A phenylalanine in a surface loop, bordered by lysines and polar residues, was the most distinctive feature of this site on an FeS cluster biogenesis domain-containing protein from Clostridium. All structures and binding outcomes described here came from computation, not measurement.

Target sequence: MNIVFDEKVKKALLELLKDTSADYIRIKPFRGCGKPAYQISISFKGKKDDEEKINEINFVFSKEDRDIIDNIEIKYDKDIYNDGFYIRKIL

Starting binder, 89 residues: SEEDDVGLSPEERERRLRENAPYLQGVLDAAVEKFKRRDGRQTLSNYRMLRREFLKFVLEHYGPRQAAVARAALARLEVEVRAAEAAAQ

That phenylalanine, target F44, lay against V27 and A31 of the binder's first helix and F54 and F57 of its second. Each mutant was built on the best design so far, called the current lead, and compared with it.

## Mutant 1: E19W

The predicted effect of E19W on binding was unfavorable. Binder E19, in helix 1, had only grazed target K47, yet with tryptophan no reliable complex emerged. Losing a negative charge near that lysine may have mattered, as may the added bulk.

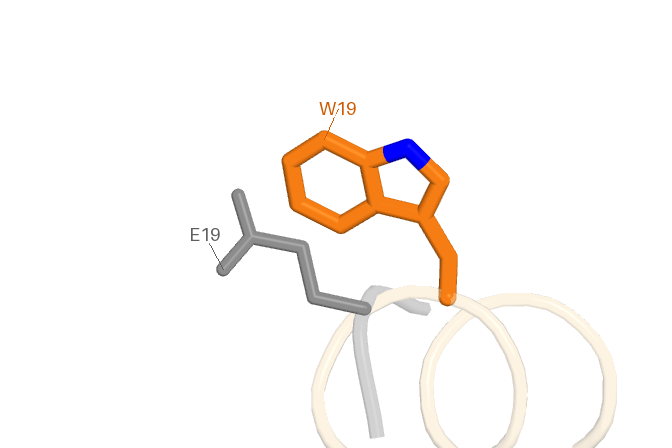
E19W overlaid on the earlier pose, with the old side chain gray and the new orange; target residues, blue in these close-ups, are too distant to appear. Only one of the repeated predictions is pictured each time, with dashes for its possible hydrogen bonds; the discussion ignores those that don't recur across predictions.

## Mutant 2: M49L

The binder with M49L was predicted to roughly match the current lead. In helix 2, methionine had brushed target D19, whereas leucine rested against D19 and T20, and binder R41 gained a salt bridge to D19. These additions brought no clear benefit, and M49 stayed.

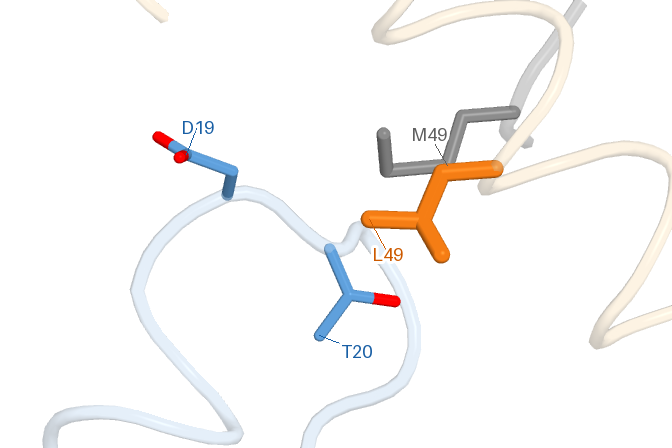
M49L beside target D19 and T20.

## Mutant 3: N20L/M49W/F54N

With N20L/M49W/F54N installed, the binder was expected to be far inferior, and it had no dependable pose. Binder N20 had hydrogen-bonded to target K47, M49 had skimmed target D19, and F54 had leaned on target F44. Losing the hydrogen bond, adding bulk or making an aromatic contact polar could each have contributed.

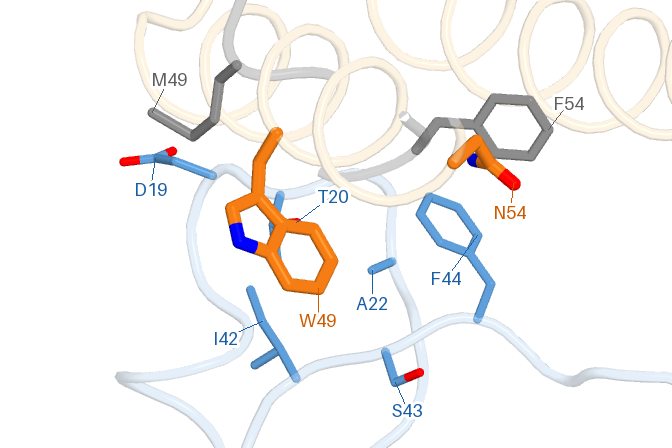
M49W/F54N overlaid on the earlier pose, near target D19, T20 and F44.

## Mutant 4: F57Y

F57Y made predicted binding much weaker. Binder F57, in helix 2, had lain across target F44, K45 and G46, but the tyrosine mutant could not be placed with confidence. Since tyrosine adds only a hydroxyl, the ring probably needed a close fit in nonpolar surroundings.

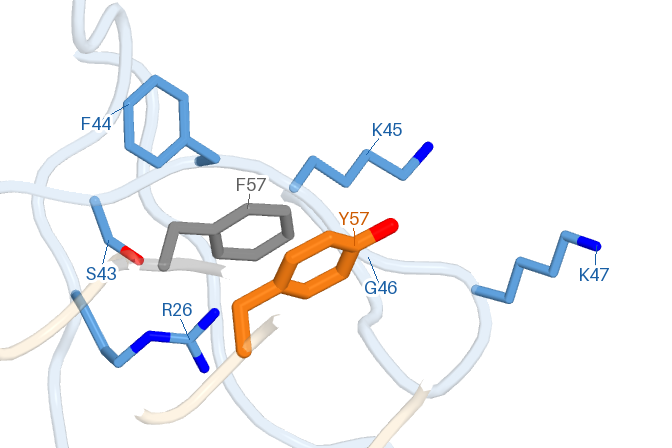
F57Y beside target F44, K45 and G46.

## Mutant 5: H61E

For H61E, the prediction was a gain of affinity. Histidine in helix 2 had scarcely reached target R26, while glutamate lay against it and formed salt bridges with R26 and K28. This basic patch apparently outweighed repulsion from nearby target D49. Elsewhere, binder E53 gained a hydrogen bond to target S21, and A31 eased away from target F44. The mutant became the current lead.

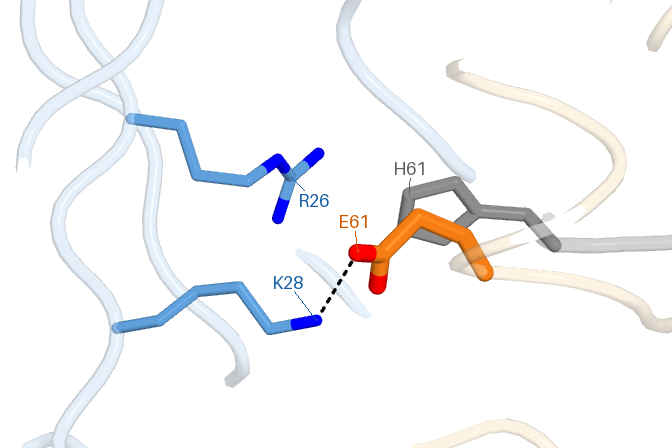
H61E with target R26 and K28.

## Mutant 6: A31V/E60Q/Y62R

The computed effect of A31V/E60Q/Y62R on binding was strongly unfavorable, leaving no trustworthy pose. Binder A31 had lightly touched target S21 and F44, E60 had grazed target K28, and Y62 had hydrogen-bonded to the target's K47 backbone. Removing an acid and adding an arginine near lysines may have hurt, but no edit was isolated.

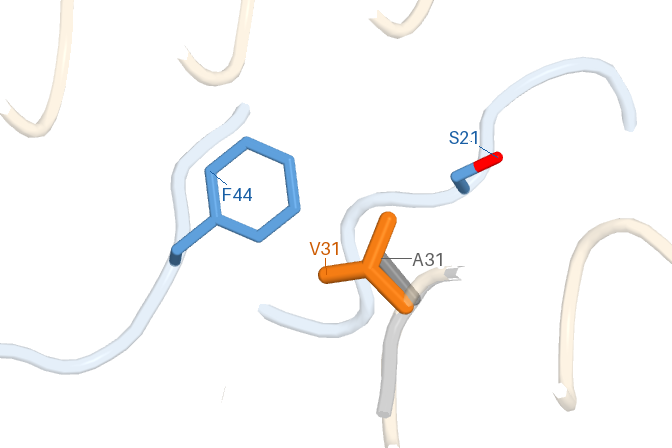
A31V beside target S21 and F44.

## Mutant 7: F35H

The binder with F35H was predicted to outbind the current lead by a wide margin. Phenylalanine in helix 1 had hardly met target S21, but histidine hydrogen-bonded to it. Binder K34 and the L50 backbone also gained hydrogen bonds to S21, while E53 lost one, and L50 settled against target F44. A smaller, polar ring probably let the serine's loop seat more snugly. The edit was kept.

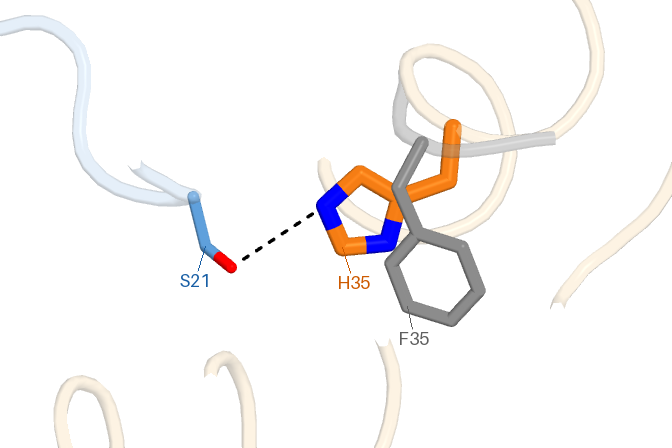
F35H with target S21.

## Mutant 8: A21I

With A21I installed, the modelled binder was about equivalent. Neither alanine nor isoleucine at this helix 1 position made lasting contact with the target, so the larger side chain presumably had nothing to grip. Alanine remained.

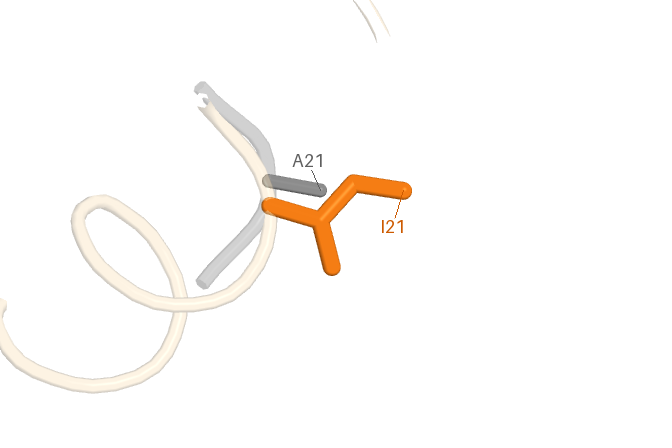
A21I, with no target residue near enough to draw.

## Mutant 9: E2Y/F57W/E61P

E2Y/F57W/E61P made computed binding far weaker, and no credible complex formed. Binder E2, in a loop, had only brushed target K48, but F57 had covered target F44 through G46, and E61 had paired with target R26 and K28. Tryptophan might have crowded the site, while proline removed the charge and could have distorted helix 2. Their shares could not be separated.

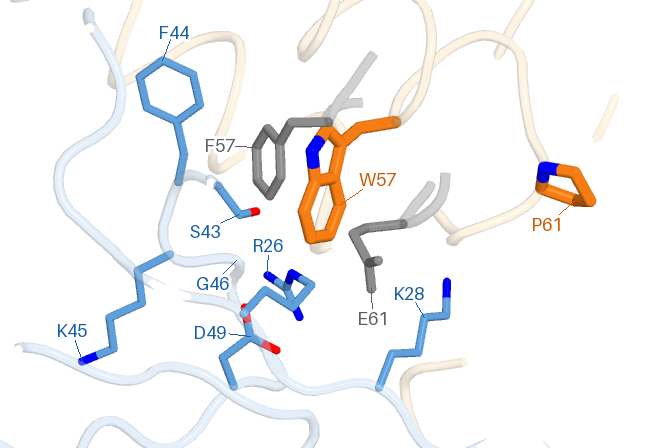
F57W/E61P overlaid on the earlier pose, near target R26, K28 and F44.

## Mutant 10: A31S

The predicted outcome of A31S was a loss of affinity. Alanine had just touched target F44, and serine just touched F44 and S21, so the contacts explained little. Serine's lower helix propensity, or an unpaired hydroxyl beside the aromatic ring, may have been responsible.

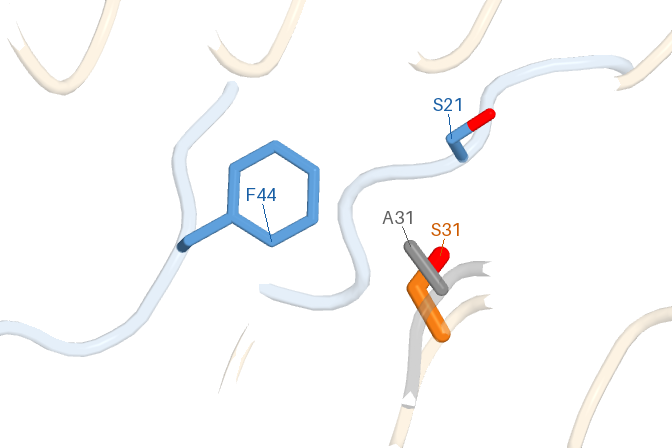
A31S near target S21 and F44.

## Mutant 11: K34Q

K34Q had a sharply unfavorable effect on predicted binding. Binder K34, in helix 1, had formed a salt bridge with target D23 and hydrogen bonds to the backbone of target T20 and S21. Glutamine can donate hydrogen bonds but is shorter and neutral, and it gave no reliable pose. The positive charge probably helped anchor this loop.

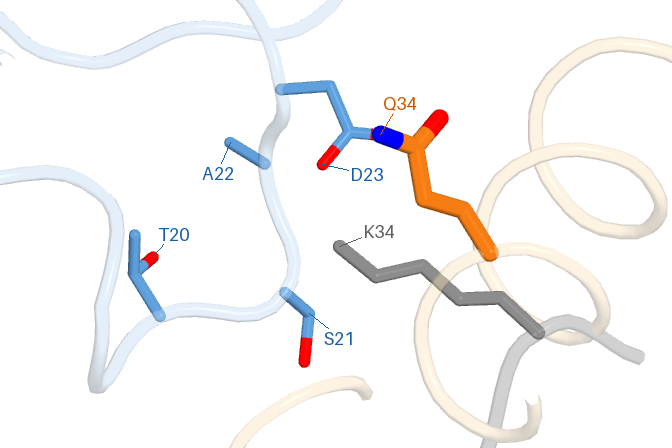
K34Q beside target T20, S21, A22 and D23.

## Mutant 12: F57M

The binder with F57M was predicted to fall far short of the current lead. Methionine kept the contact with target F44 but lost K45 and G46, and a new hydrogen bond from binder Y23 to the target's G46 backbone did not compensate. Together with F57Y, this suggested that the position needed a flat, wholly nonpolar ring.

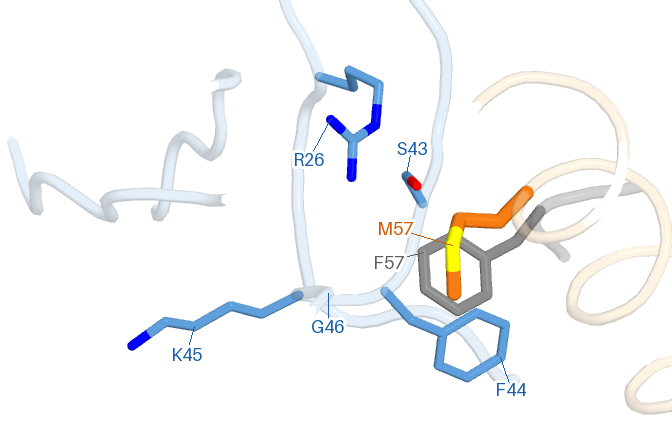
F57M near target F44, K45 and G46.

## Mutant 13: Q42F/A72R/V81L

With Q42F/A72R/V81L installed, the binder was expected to be superior. Binder position 42 lay in a loop and positions 72 and 81 in helix 3, and none held the target before or after. Elsewhere, H35 nestled against target S21, and R38 gained a hydrogen bond to the target's T20 backbone. The benefit was presumably indirect and could not be assigned to one edit. All three were carried forward.

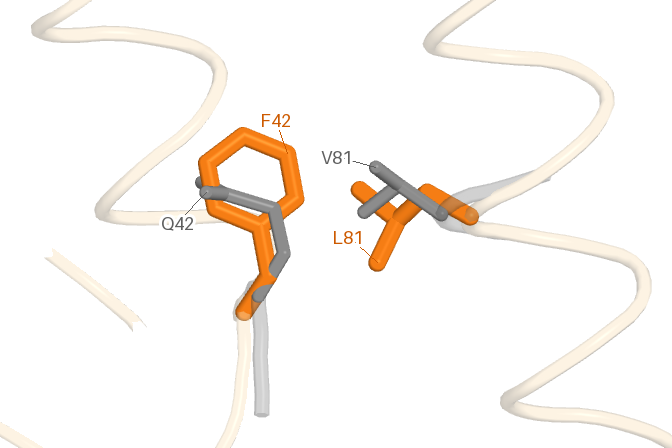
Q42F/V81L, with no target residue near enough to draw.

## Mutant 14: R38W

R38W made little difference to predicted binding. Arginine in helix 1 had rested on target D19 and hydrogen-bonded to the T20 backbone, whereas tryptophan made no persistent contact. Those interactions therefore seemed dispensable, though R38 stayed.

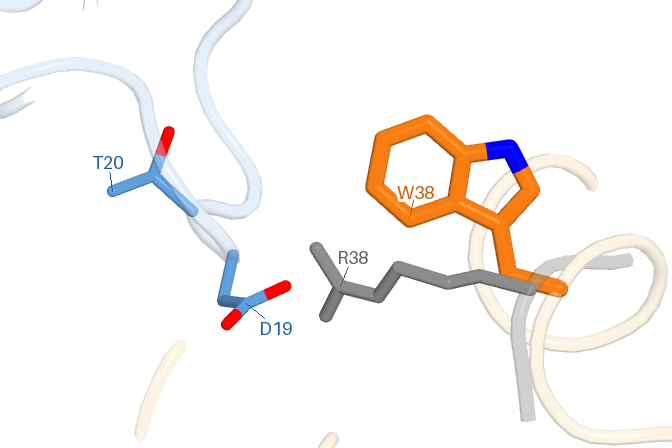
R38W near target D19 and T20.

## Mutant 15: Y23K/A31V/R38K

For Y23K/A31V/R38K, the prediction was a large loss of affinity, with no dependable pose. Binder Y23, in helix 1, had lain along target K45, G46 and K47 and hydrogen-bonded to the K45 backbone. A lysine there plausibly repelled the target's own. Binder position 38 had already tolerated change, but valine could have crowded the spot where A31 grazed target S21 and F44, so the cause remained uncertain.

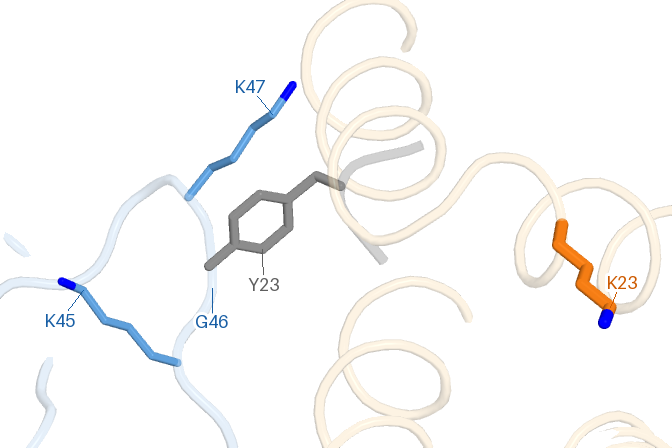
Y23K overlaid on the earlier pose, beside target K45, G46 and K47.

## Mutant 16: E53D/F54M/Y62T

The modelled effect of E53D/F54M/Y62T on binding was unfavorable. In helix 2, E53 had touched target T20, S21, I42 and F44 and hydrogen-bonded to the S21 and A22 backbone. The shorter aspartate lost I42 and A22. M54 still met target F44, but T62 gave up tyrosine's contact with target G46 and its hydrogen bond to the K47 backbone. Reduced reach at either 53 or 62 could have explained the decline.

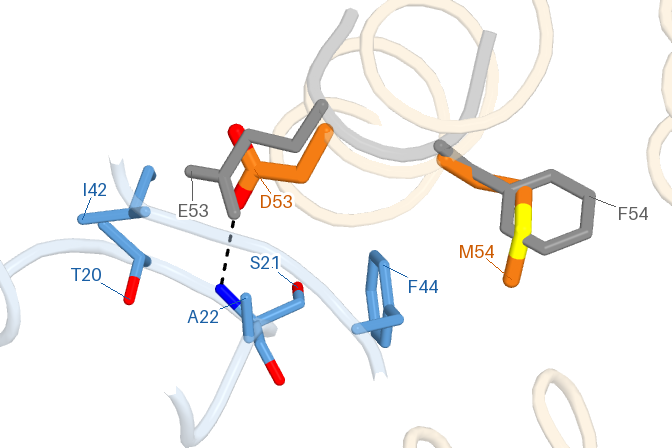
E53D/F54M near target S21, A22, I42 and F44.

## Mutant 17: K34R/H35L/E53D

The binder with K34R/H35L/E53D was predicted to underperform the current lead. R34 kept the salt bridge to target D23 and the hydrogen bond to the S21 backbone, but lost those to T20 and A22. L35 touched target S21 without histidine's hydrogen bond, and the binder's L50 backbone lost its bond too. D53 hydrogen-bonded to target T20 and S21 but again missed I42 and A22. The polar network seemed sensitive to geometry, though no single edit could be blamed.

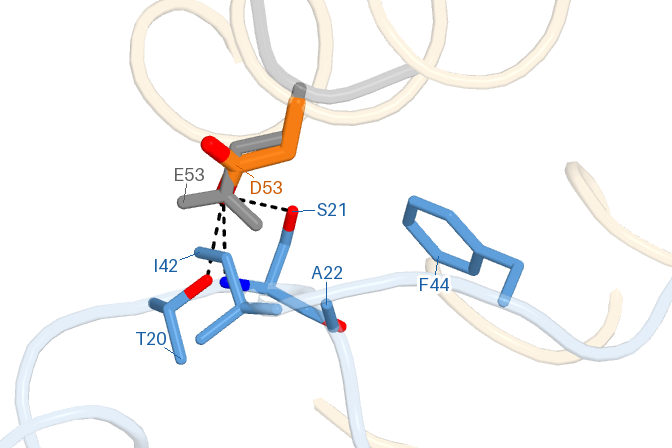
E53D near target T20, S21, A22, I42 and F44.

## What the predictions favored

The best design was mutant 13, carrying F35H/Q42F/H61E/A72R/V81L. It had a confidently modelled interface and was predicted to bind far better than the starting binder.

Final binder: SEEDDVGLSPEERERRLRENAPYLQGVLDAAVEKHKRRDGRFTLSNYRMLRREFLKFVLEEYGPRQAAVARRALARLEVELRAAEAAAQ

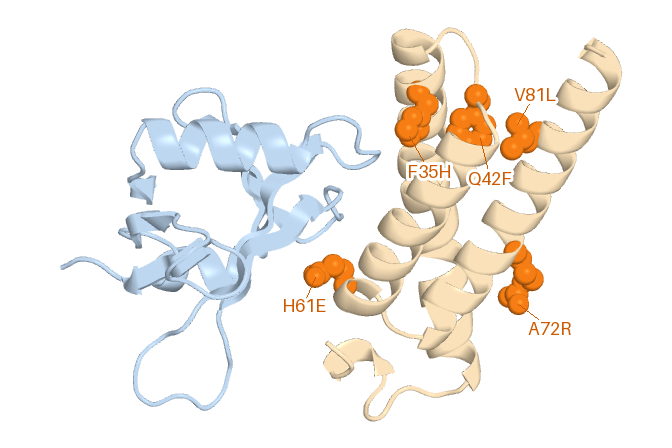
The final complex, with the target pale blue, the binder pale orange and side chains changed from the start as orange spheres.

The predictions favored nonpolar cover for target F44 from binder V27, L50, F54 and especially F57, with a small alanine at 31. The target's T20 to D23 stretch called for polar partners: lysine at binder position 34, histidine at 35 and, less certainly, glutamate at 53. Glutamate at 61 suited target R26 and K28. Tyrosines at 23 and 62 met the backbone of the target's K45 to K47 loop, although neither was tested alone. Binder positions 21, 38 and 49 tolerated the single edits tried.

The changes to avoid, by these predictions, were tyrosine or methionine at binder position 57, glutamine at 34, serine at 31 and tryptophan at 19. Combinations that added positive charge near the target's lysines also fared poorly.